# A nanobody against a stress-response A/B barrel protein

The target was a stress-response A/B barrel domain-containing protein.

Target sequence: MSANLSASLRHVVLFAFKDAAGADEIDAIASDFATLKNAIPAVAGFEWGTNVSPEGLNQGFTHCFTLSFRSVEDRDAYLVHPEHQRFVSTLGGLLEKSLVIDYWAQEE

Starting nanobody, numbered sequentially along the chain: QVQLVESGGGLVRTGGSLRLSCAASGSFSDIDPLKWYRQAPGLQREWIATITDEGHKFYASSVEGRFTGSRENEETVYLYLNNLEPEDTAVYYCEVFDEETEEDYWGQGTQVTVSS

Predicted structure:
């Protein structure tokens, strides 16, 4: 990318699930989250994974989802989008905790 | 507030089918999604399906292709159980999480028994 990086706003979401949340349900949630990049035009980039850090510093968080946006306006449109709100509703009662960080990517 | 009642369970032979229903008080638009769980004797409760307003449907691998959820209306969701096997014997529950109260609502359950 040139100096005009078009999708440099990051929205990073970490989930820790309650012990009662089953693996199949958690996998379905991750797959559903991944569909938002196609359902919500504001989403410019999406990736996710599960913790493989060996240091024991993940504090119970197991899943990390990173979205990229071109602007604050696009991030705000994503947050209020009906498909995002529907996705959030599927998390009800399953999360032990979540952590969200938004930042502008510092390239180089 | 939401109150949930499951029905439609019963005794069925291997390969048979049943239709379970979950009837809720209140609007499903306030309590979407509706989830199905089951619990066999001596086992932990197992998630089997999630049904949303917009027709998004998710299934556990153990039932995918055999079970189908559908929304009848704002207060009633069905779970169609096809090609049943003895391992499907369990009490089946519907569940909704109310985000405003942060409370889980569970039905009383309906028994499904699959005979050889």
């Amino acid at each position: 990318m040139s100096a005009n990086l078009s999708a440099s706003l990051r929205h990073v979401v970490l989930f820790a699930f309650k012990d009662a949340a089953g693996a199949d349900e958690i996998d379905a949630i991750a797959s559903d989250f991944a569909t938002l990049k196609n359902a919500i035009p504001a989403v410019a980039g999406f990736e996710w994974g599960t913790n493989v850090s060996p240091e024991g510093l993940n504090q119970g968080f197991t899943h990390c989802f990173t979205l990229s946006f071109r602007s604050v306006e696009d991030r705000d449109a994503y947050l209020v989008h009906p498909e995002h709100q529907r996705f959030v509703s599927t998390l009800g009662g399953l999360l032990e905790k979540s952590l969200v960080i938004d930042y502008w990517a510092q390239e180089e | 507030q939401v109150q949930l009642v499951e029905s439609g369970g019963g005794l069925v032979r291997t390969g048979g089918s049943l239709r379970l229903s979950c009837a809720a008080s209140g609007s499903f638009s306030d309590i979407d999604p509706l989830k199905w769980y089951r619990q066999a004797p001596g086992l932990q409760r197992e998630w089997i399906a999630t049904i949303t307003d917009e027709g998004h449907k998710f299934y556990a691998s153990s039932v995918e292709g055999r079970f189908t959820g559908s929304r009848e209306n704002e207060e009633t969701v069905y779970l169609y159980l096809n090609n049943l096997e003895p391992e499907d014997t369990a009490v089946y529950y519907c569940e909704v999480f109310d985000e405003e109260t942060e409370e889980d609502y569970w039905g009383q359950g309906t028994q499904v028994t699959v005979s050889s």

All structures and binding effects here were computed rather than measured, so they may be mistaken.

## Along the target's helices

Round 1 made two changes to the binder, F58→Y + E99→V, and the modelled interface improved. In CDR2, F58 had rested against target D32; tyrosine kept that contact, added a hydrogen bond to it and reached A28 and S31. In CDR3, E99 had only grazed target V88 and S89, whereas valine packed against both, plausibly suiting the nonpolar V88 better than an acid did. Either change could have been responsible, and both stayed in the current lead.

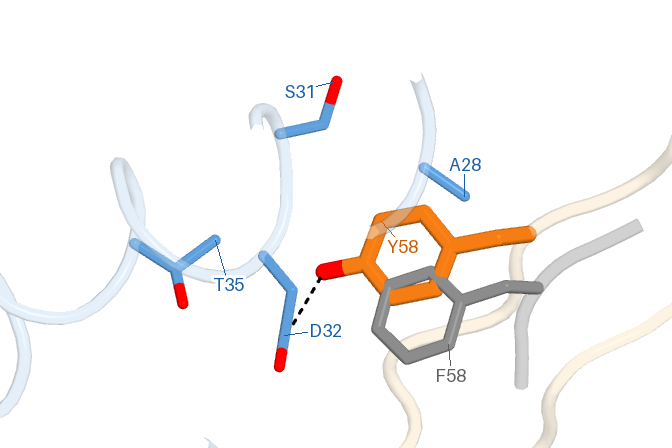
F58→Y beside target A28, S31, D32 and T35, with the old side chain gray, the new one orange and target residues blue. Dashes in these pictures mark polar contacts in a single prediction; the description keeps to bonds found in a majority of the models.

Round 2, T50→K + E54→L + V99→T, scored far below the current lead. Binder T50 had made no steady contact, E54 had lain against the similarly charged target E83, and V99 had covered V88 and S89. The variant could not be placed reliably on the target, leaving the cause unclear.

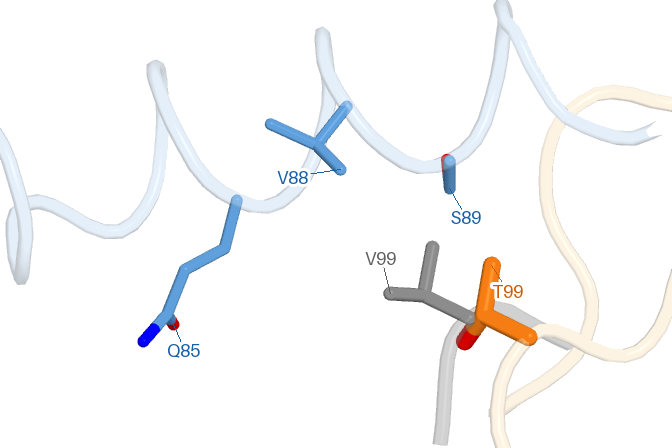
V99→T near target Q85, V88 and S89.

In round 3, F97→Y left the modelled interaction about as strong as before. This CDR3 ring lay on G92 in a target loop, and tyrosine touched G93 too. Glycines leave backbone exposed for a flat ring to rest on, which either residue could presumably do. Phenylalanine stayed.

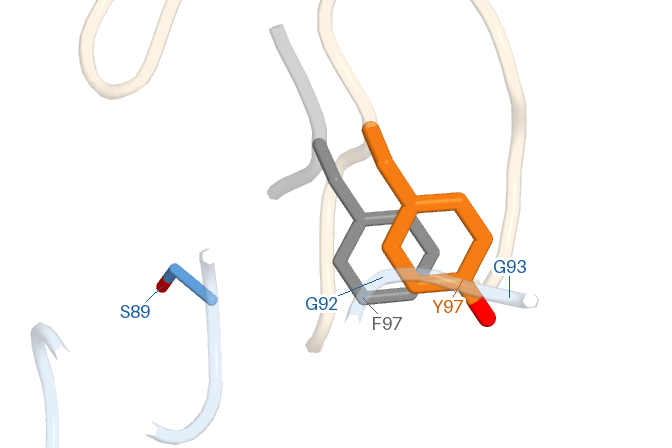
F97→Y beside target S89, G92 and G93.

Round 4 combined E54→R + Y58→R + V99→L and scored level with the current lead. Binder R54 turned the like-charge encounter with target E83 into a salt bridge. However, R58 traded tyrosine's contacts for a hydrogen bond to the backbone of target A28, and L99 touched S89 but not V88. Gains and losses may have cancelled, and none of the changes was kept.

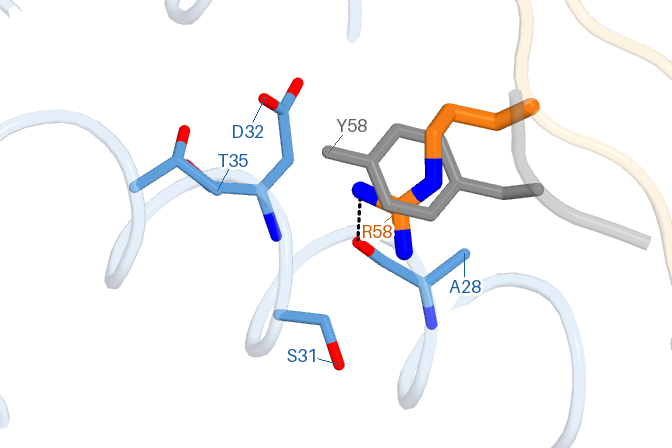
Y58→R beside target A28, S31, D32 and T35.

## Around target R86

With D32→L in the binder's CDR1, round 5 made the modelled interaction much stronger. The aspartate had packed against target R86, while leucine merely brushed S89, so its own contacts explained little. Nearby, binder H56 gained packing and a hydrogen bond with R86, though it left T35, and binder E54 no longer sat against target E83. Removing an acid may have let the neighbouring loops settle more comfortably. This became the current lead.

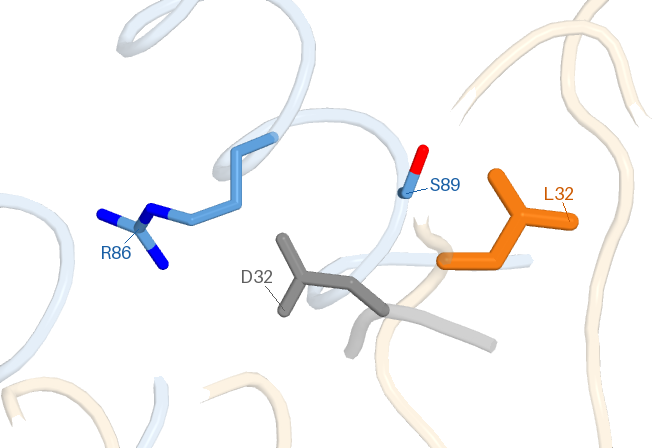
Binder D32→L near target R86 and S89.

## The binder's aromatic contacts

The modelled interface deteriorated sharply in round 6, with Y58→G + F97→K. Binder Y58 had packed on target A28 and D32 and hydrogen-bonded to the latter, while F97 had covered G92 and G93. No dependable pose emerged. Losing two broad rings at once was a plausible cause, though their shares could not be separated.

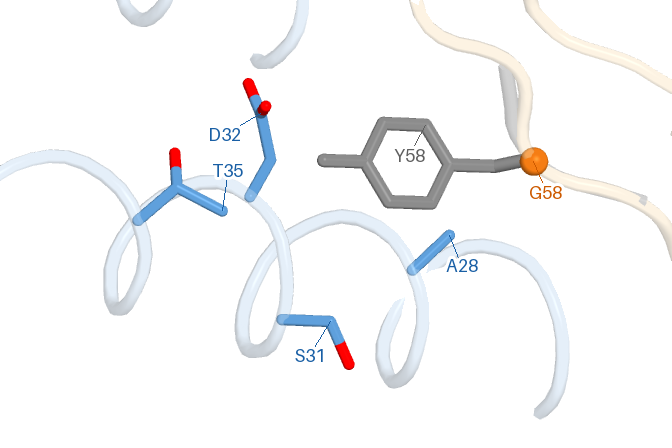
Y58→G, overlaid on the earlier design's pose, with target A28, S31, D32 and T35.

Round 7 tried Y58→I + F97→N + V99→R, which scored far below the current lead. It replaced the same two rings and put a long, charged side chain where valine had met target V88 and S89. Again the binding pose was uncertain, so no new contacts could be read.

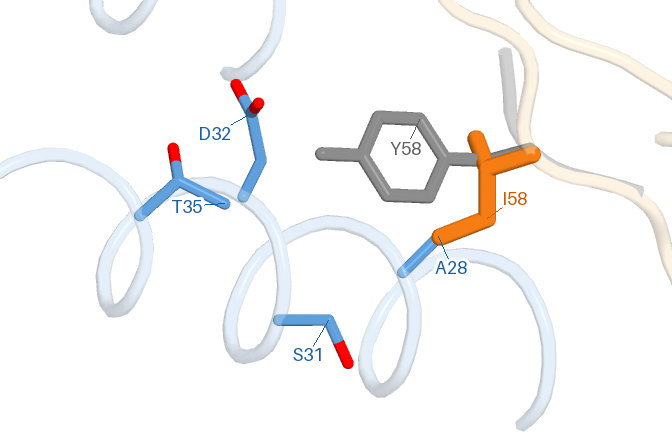
Y58→I, overlaid on the earlier design's pose, near target A28, S31, D32 and T35.

Round 8 applied F97→Y to the current lead, and the modelled interface held steady. Both rings covered target G92 and G93, and the hydroxyl brought no new hydrogen bond. The change was set aside.

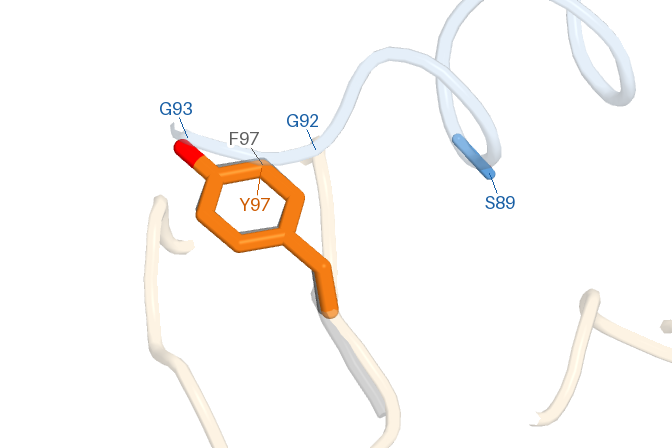
F97→Y with target S89, G92 and G93.

## CDR1 and CDR2 on the helical face

P33→L + T52→V + Y58→R, in round 9, left the modelled interaction much weaker. Binder L33 kept proline's contacts with target S89 and T90 but lost R86. V52 still touched R86, and R58 formed a salt bridge with target D32 in place of tyrosine's packing and hydrogen bond there. Binder H56 also lost its hydrogen bond to R86. The new charge pair did not rescue the combination.

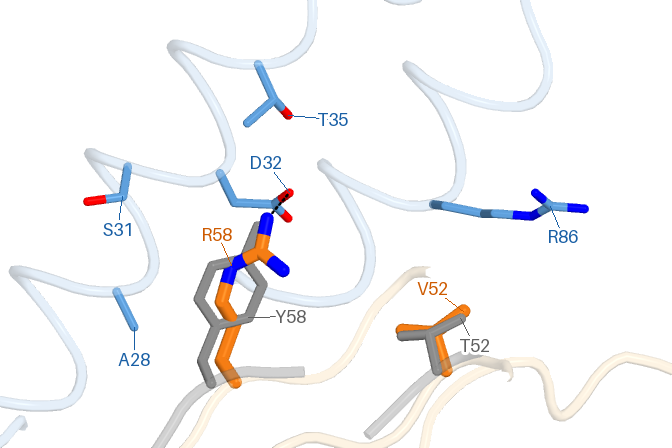
Y58→R and T52→V with target A28, S31, D32, T35 and R86.

Round 10 brought P33→S + E54→D + D104→E, and the variant scored above the current lead. Binder S33 exchanged proline's packing on target R86, S89 and T90 for a hydrogen bond to S89. E54 had lacked a steady partner, but the shorter D54 packed against R86 and formed a salt bridge with it, despite lying near target E83. In CDR3, E104 just reached target G93, where aspartate had made no lasting contact.

Binder L32 now packed against target Q85, R86 and S89, while H56 lost its hold on R86. The new polar bonds and better seated leucine probably outweighed the losses, although no change was tested alone. All three were carried forward.

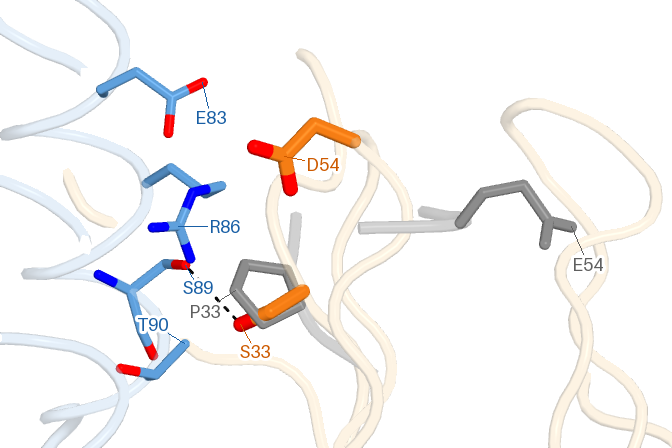
P33→S and E54→D with target E83, R86, S89 and T90.

Round 11, H56→R + F97→Y, made little difference to the modelled interaction. Histidine had only skimmed target D32, T35 and R86. Arginine formed salt bridges with target D32 and E83, and binder D53 gained one with R86, but R56 also lay near R86's positive charge, perhaps offsetting the benefit. Y97 covered the same glycines as before. Neither change was retained.

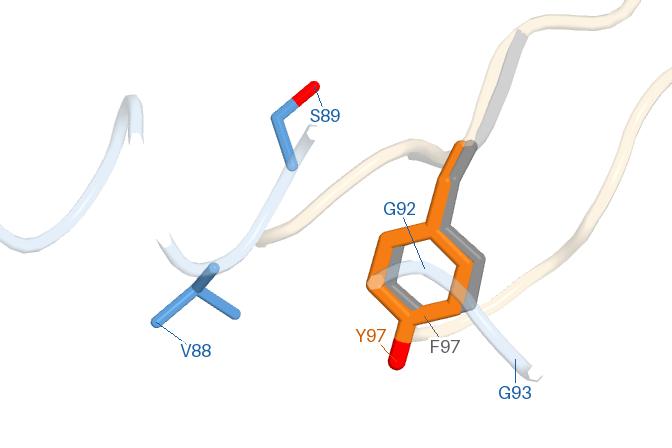
F97→Y near target V88, S89, G92 and G93.

In round 12, L32→E + D53→E + Y58→R caused the modelled interface to deteriorate greatly. Binder E32 touched only target S89, giving up leucine's packing on Q85 and R86. E53 lost aspartate's faint contact with R86, and binder S33 lost its hydrogen bond. R58 paired with target D32 but left A28. The result fitted round 5's suggestion that binder position 32 disfavored an acid, without isolating that effect.

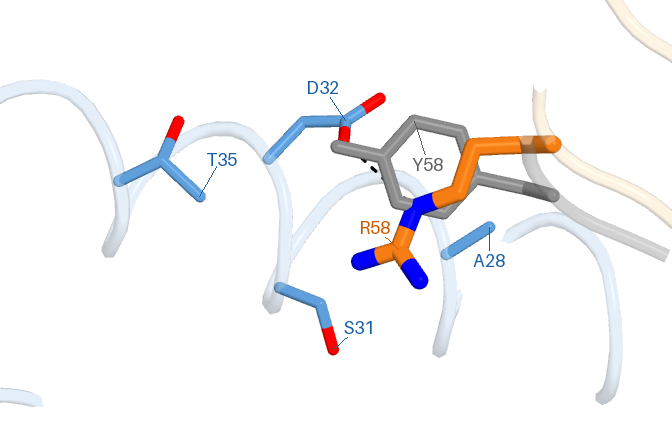
Y58→R among target A28, S31, D32 and T35.

## The target's glycine loop

Round 13 tested F97→L alone, and the modelled interaction got weaker. Leucine packed on target S89 and G92 rather than G92 and G93. Binder E104 gained a hydrogen bond to the G93 backbone, while framework A60 lost contact with target D24. Being hydrophobic was apparently not enough at position 97; a flat ring seemed to fit the loop better.

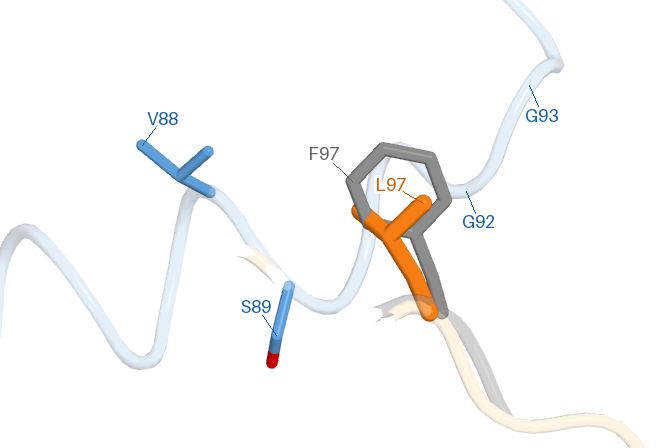
F97→L beside target V88, S89, G92 and G93.

F97→Y returned in round 14 and scored about the same as the current lead. Tyrosine preserved the packing on target G92 and G93, supporting the idea that the ring was what mattered. F97 remained.

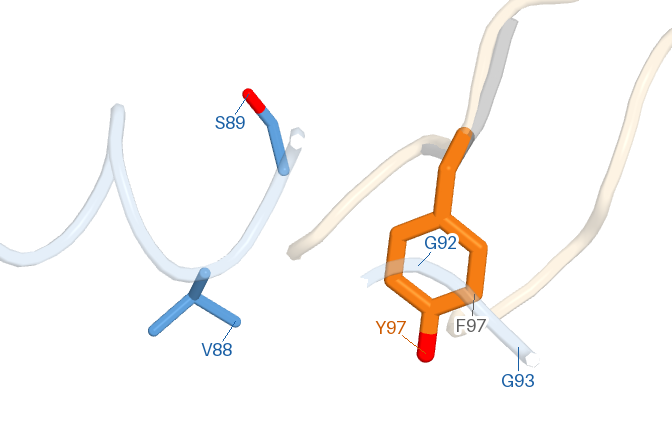
F97→Y beside target V88, S89, G92 and G93.

## CDR2 and its neighbours

Round 15 made the change T52→I, which scored below the current lead. Both side chains packed on target R86, but with isoleucine present, binder D54 no longer did. Extra bulk or the missing hydroxyl may have disturbed the fit around that arginine.

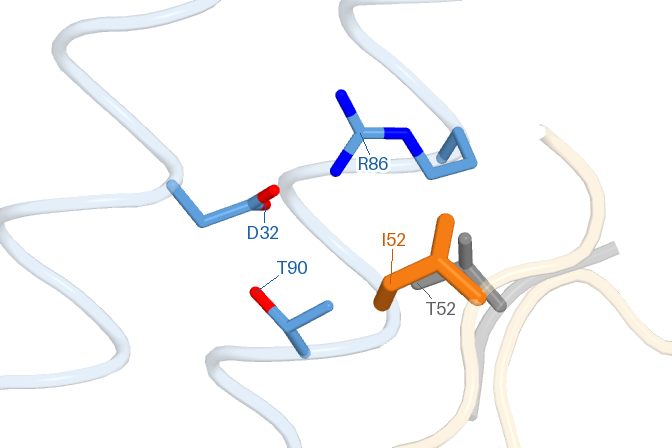
T52→I near target D32, R86 and T90.

With Y58→L in round 16, the modelled interface deteriorated. Leucine touched target D32 and T90 but lost A28 and could not supply tyrosine's hydrogen bond. Binder D54 lost its salt bridge to target R86, and L32 its packing there, although H56 gained hydrogen bonds to target D32 and R86. Tyrosine may therefore have helped position the surrounding residues too.

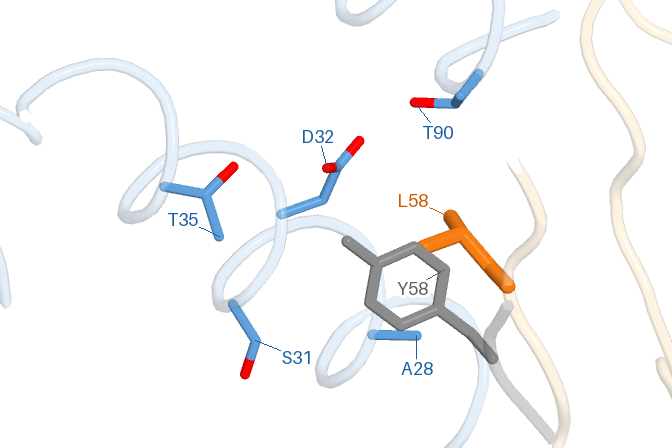
Y58→L with target A28, S31, D32, T35 and T90.

Round 17 isolated H56→R, and the modelled interaction was essentially unchanged. In place of histidine's glancing contacts, arginine again bridged to target D32 and E83 while approaching R86, and binder D53 paired with R86. On this patch of mixed charge, additional salt bridges brought no predicted gain, so histidine stayed.

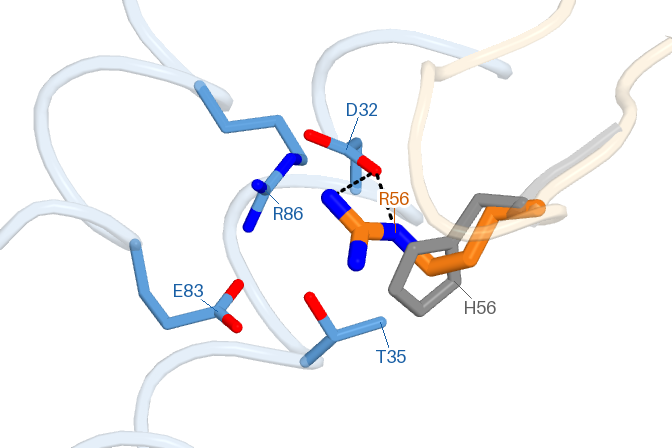
H56→R among target D32, T35, E83 and R86.

K57→I, in round 18, scored on a par with the current lead. Neither side chain made steady contact with the target, which probably explained the indifference, although binder A60 lost its packing on target D24. The change was not adopted.

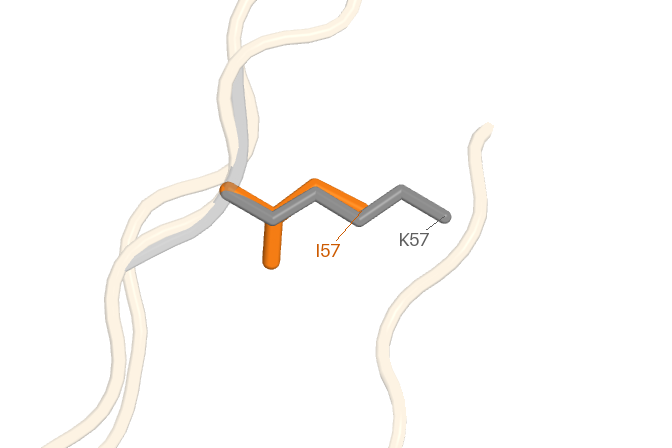
K57→I, with no target residue close enough to be drawn.

## What the target wants

The best design came from round 10 and carried D32→L + P33→S + E54→D + F58→Y + E99→V + D104→E. It scored far above the starting nanobody, and its interface was predicted with confidence.

Final sequence: QVQLVESGGGLVRTGGSLRLSCAASGSFSDILSLKWYRQAPGLQREWIATITDDGHKYYASSVEGRFTGSRENEETVYLYLNNLEPEDTAVYYCEVFDVETEEEYWGQGTQVTVSS

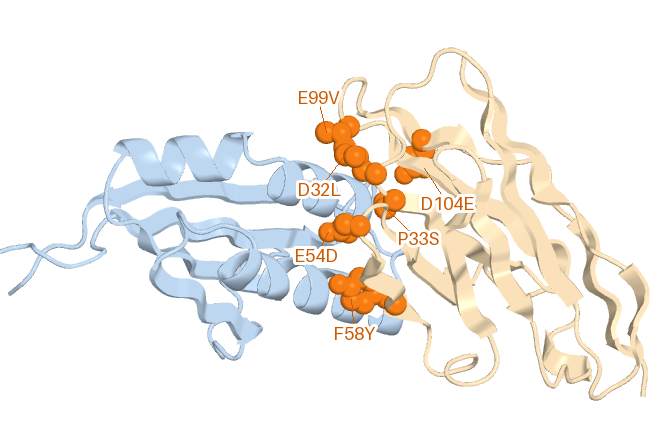
The final complex, with the target pale blue, the binder pale orange and side chains that differ from the start as orange spheres.

The predictions favored two aromatic supports on the binder: tyrosine at 58, packing on target A28 and hydrogen-bonding to target D32, and phenylalanine or tyrosine at 97, over G92 and G93. Around target R86 they favored leucine at binder position 32, the clearest single gain, and threonine at 52. With less certainty, since these arrived in combinations, they favored serine at 33 bonding to S89, aspartate at 54 pairing with R86, and valine at 99 against V88 and S89.

Other binder contacts were never varied: K35 and Y37 bonded to target E25, W47 packed on D24, E25 and A28, and A60 and S61 met D24.

The predictions argued against leucine in place of either ring, isoleucine at 52 and an acid at binder position 32. Arginines that added salt bridges never produced a better design, suggesting that close fit mattered more here than extra charge pairs.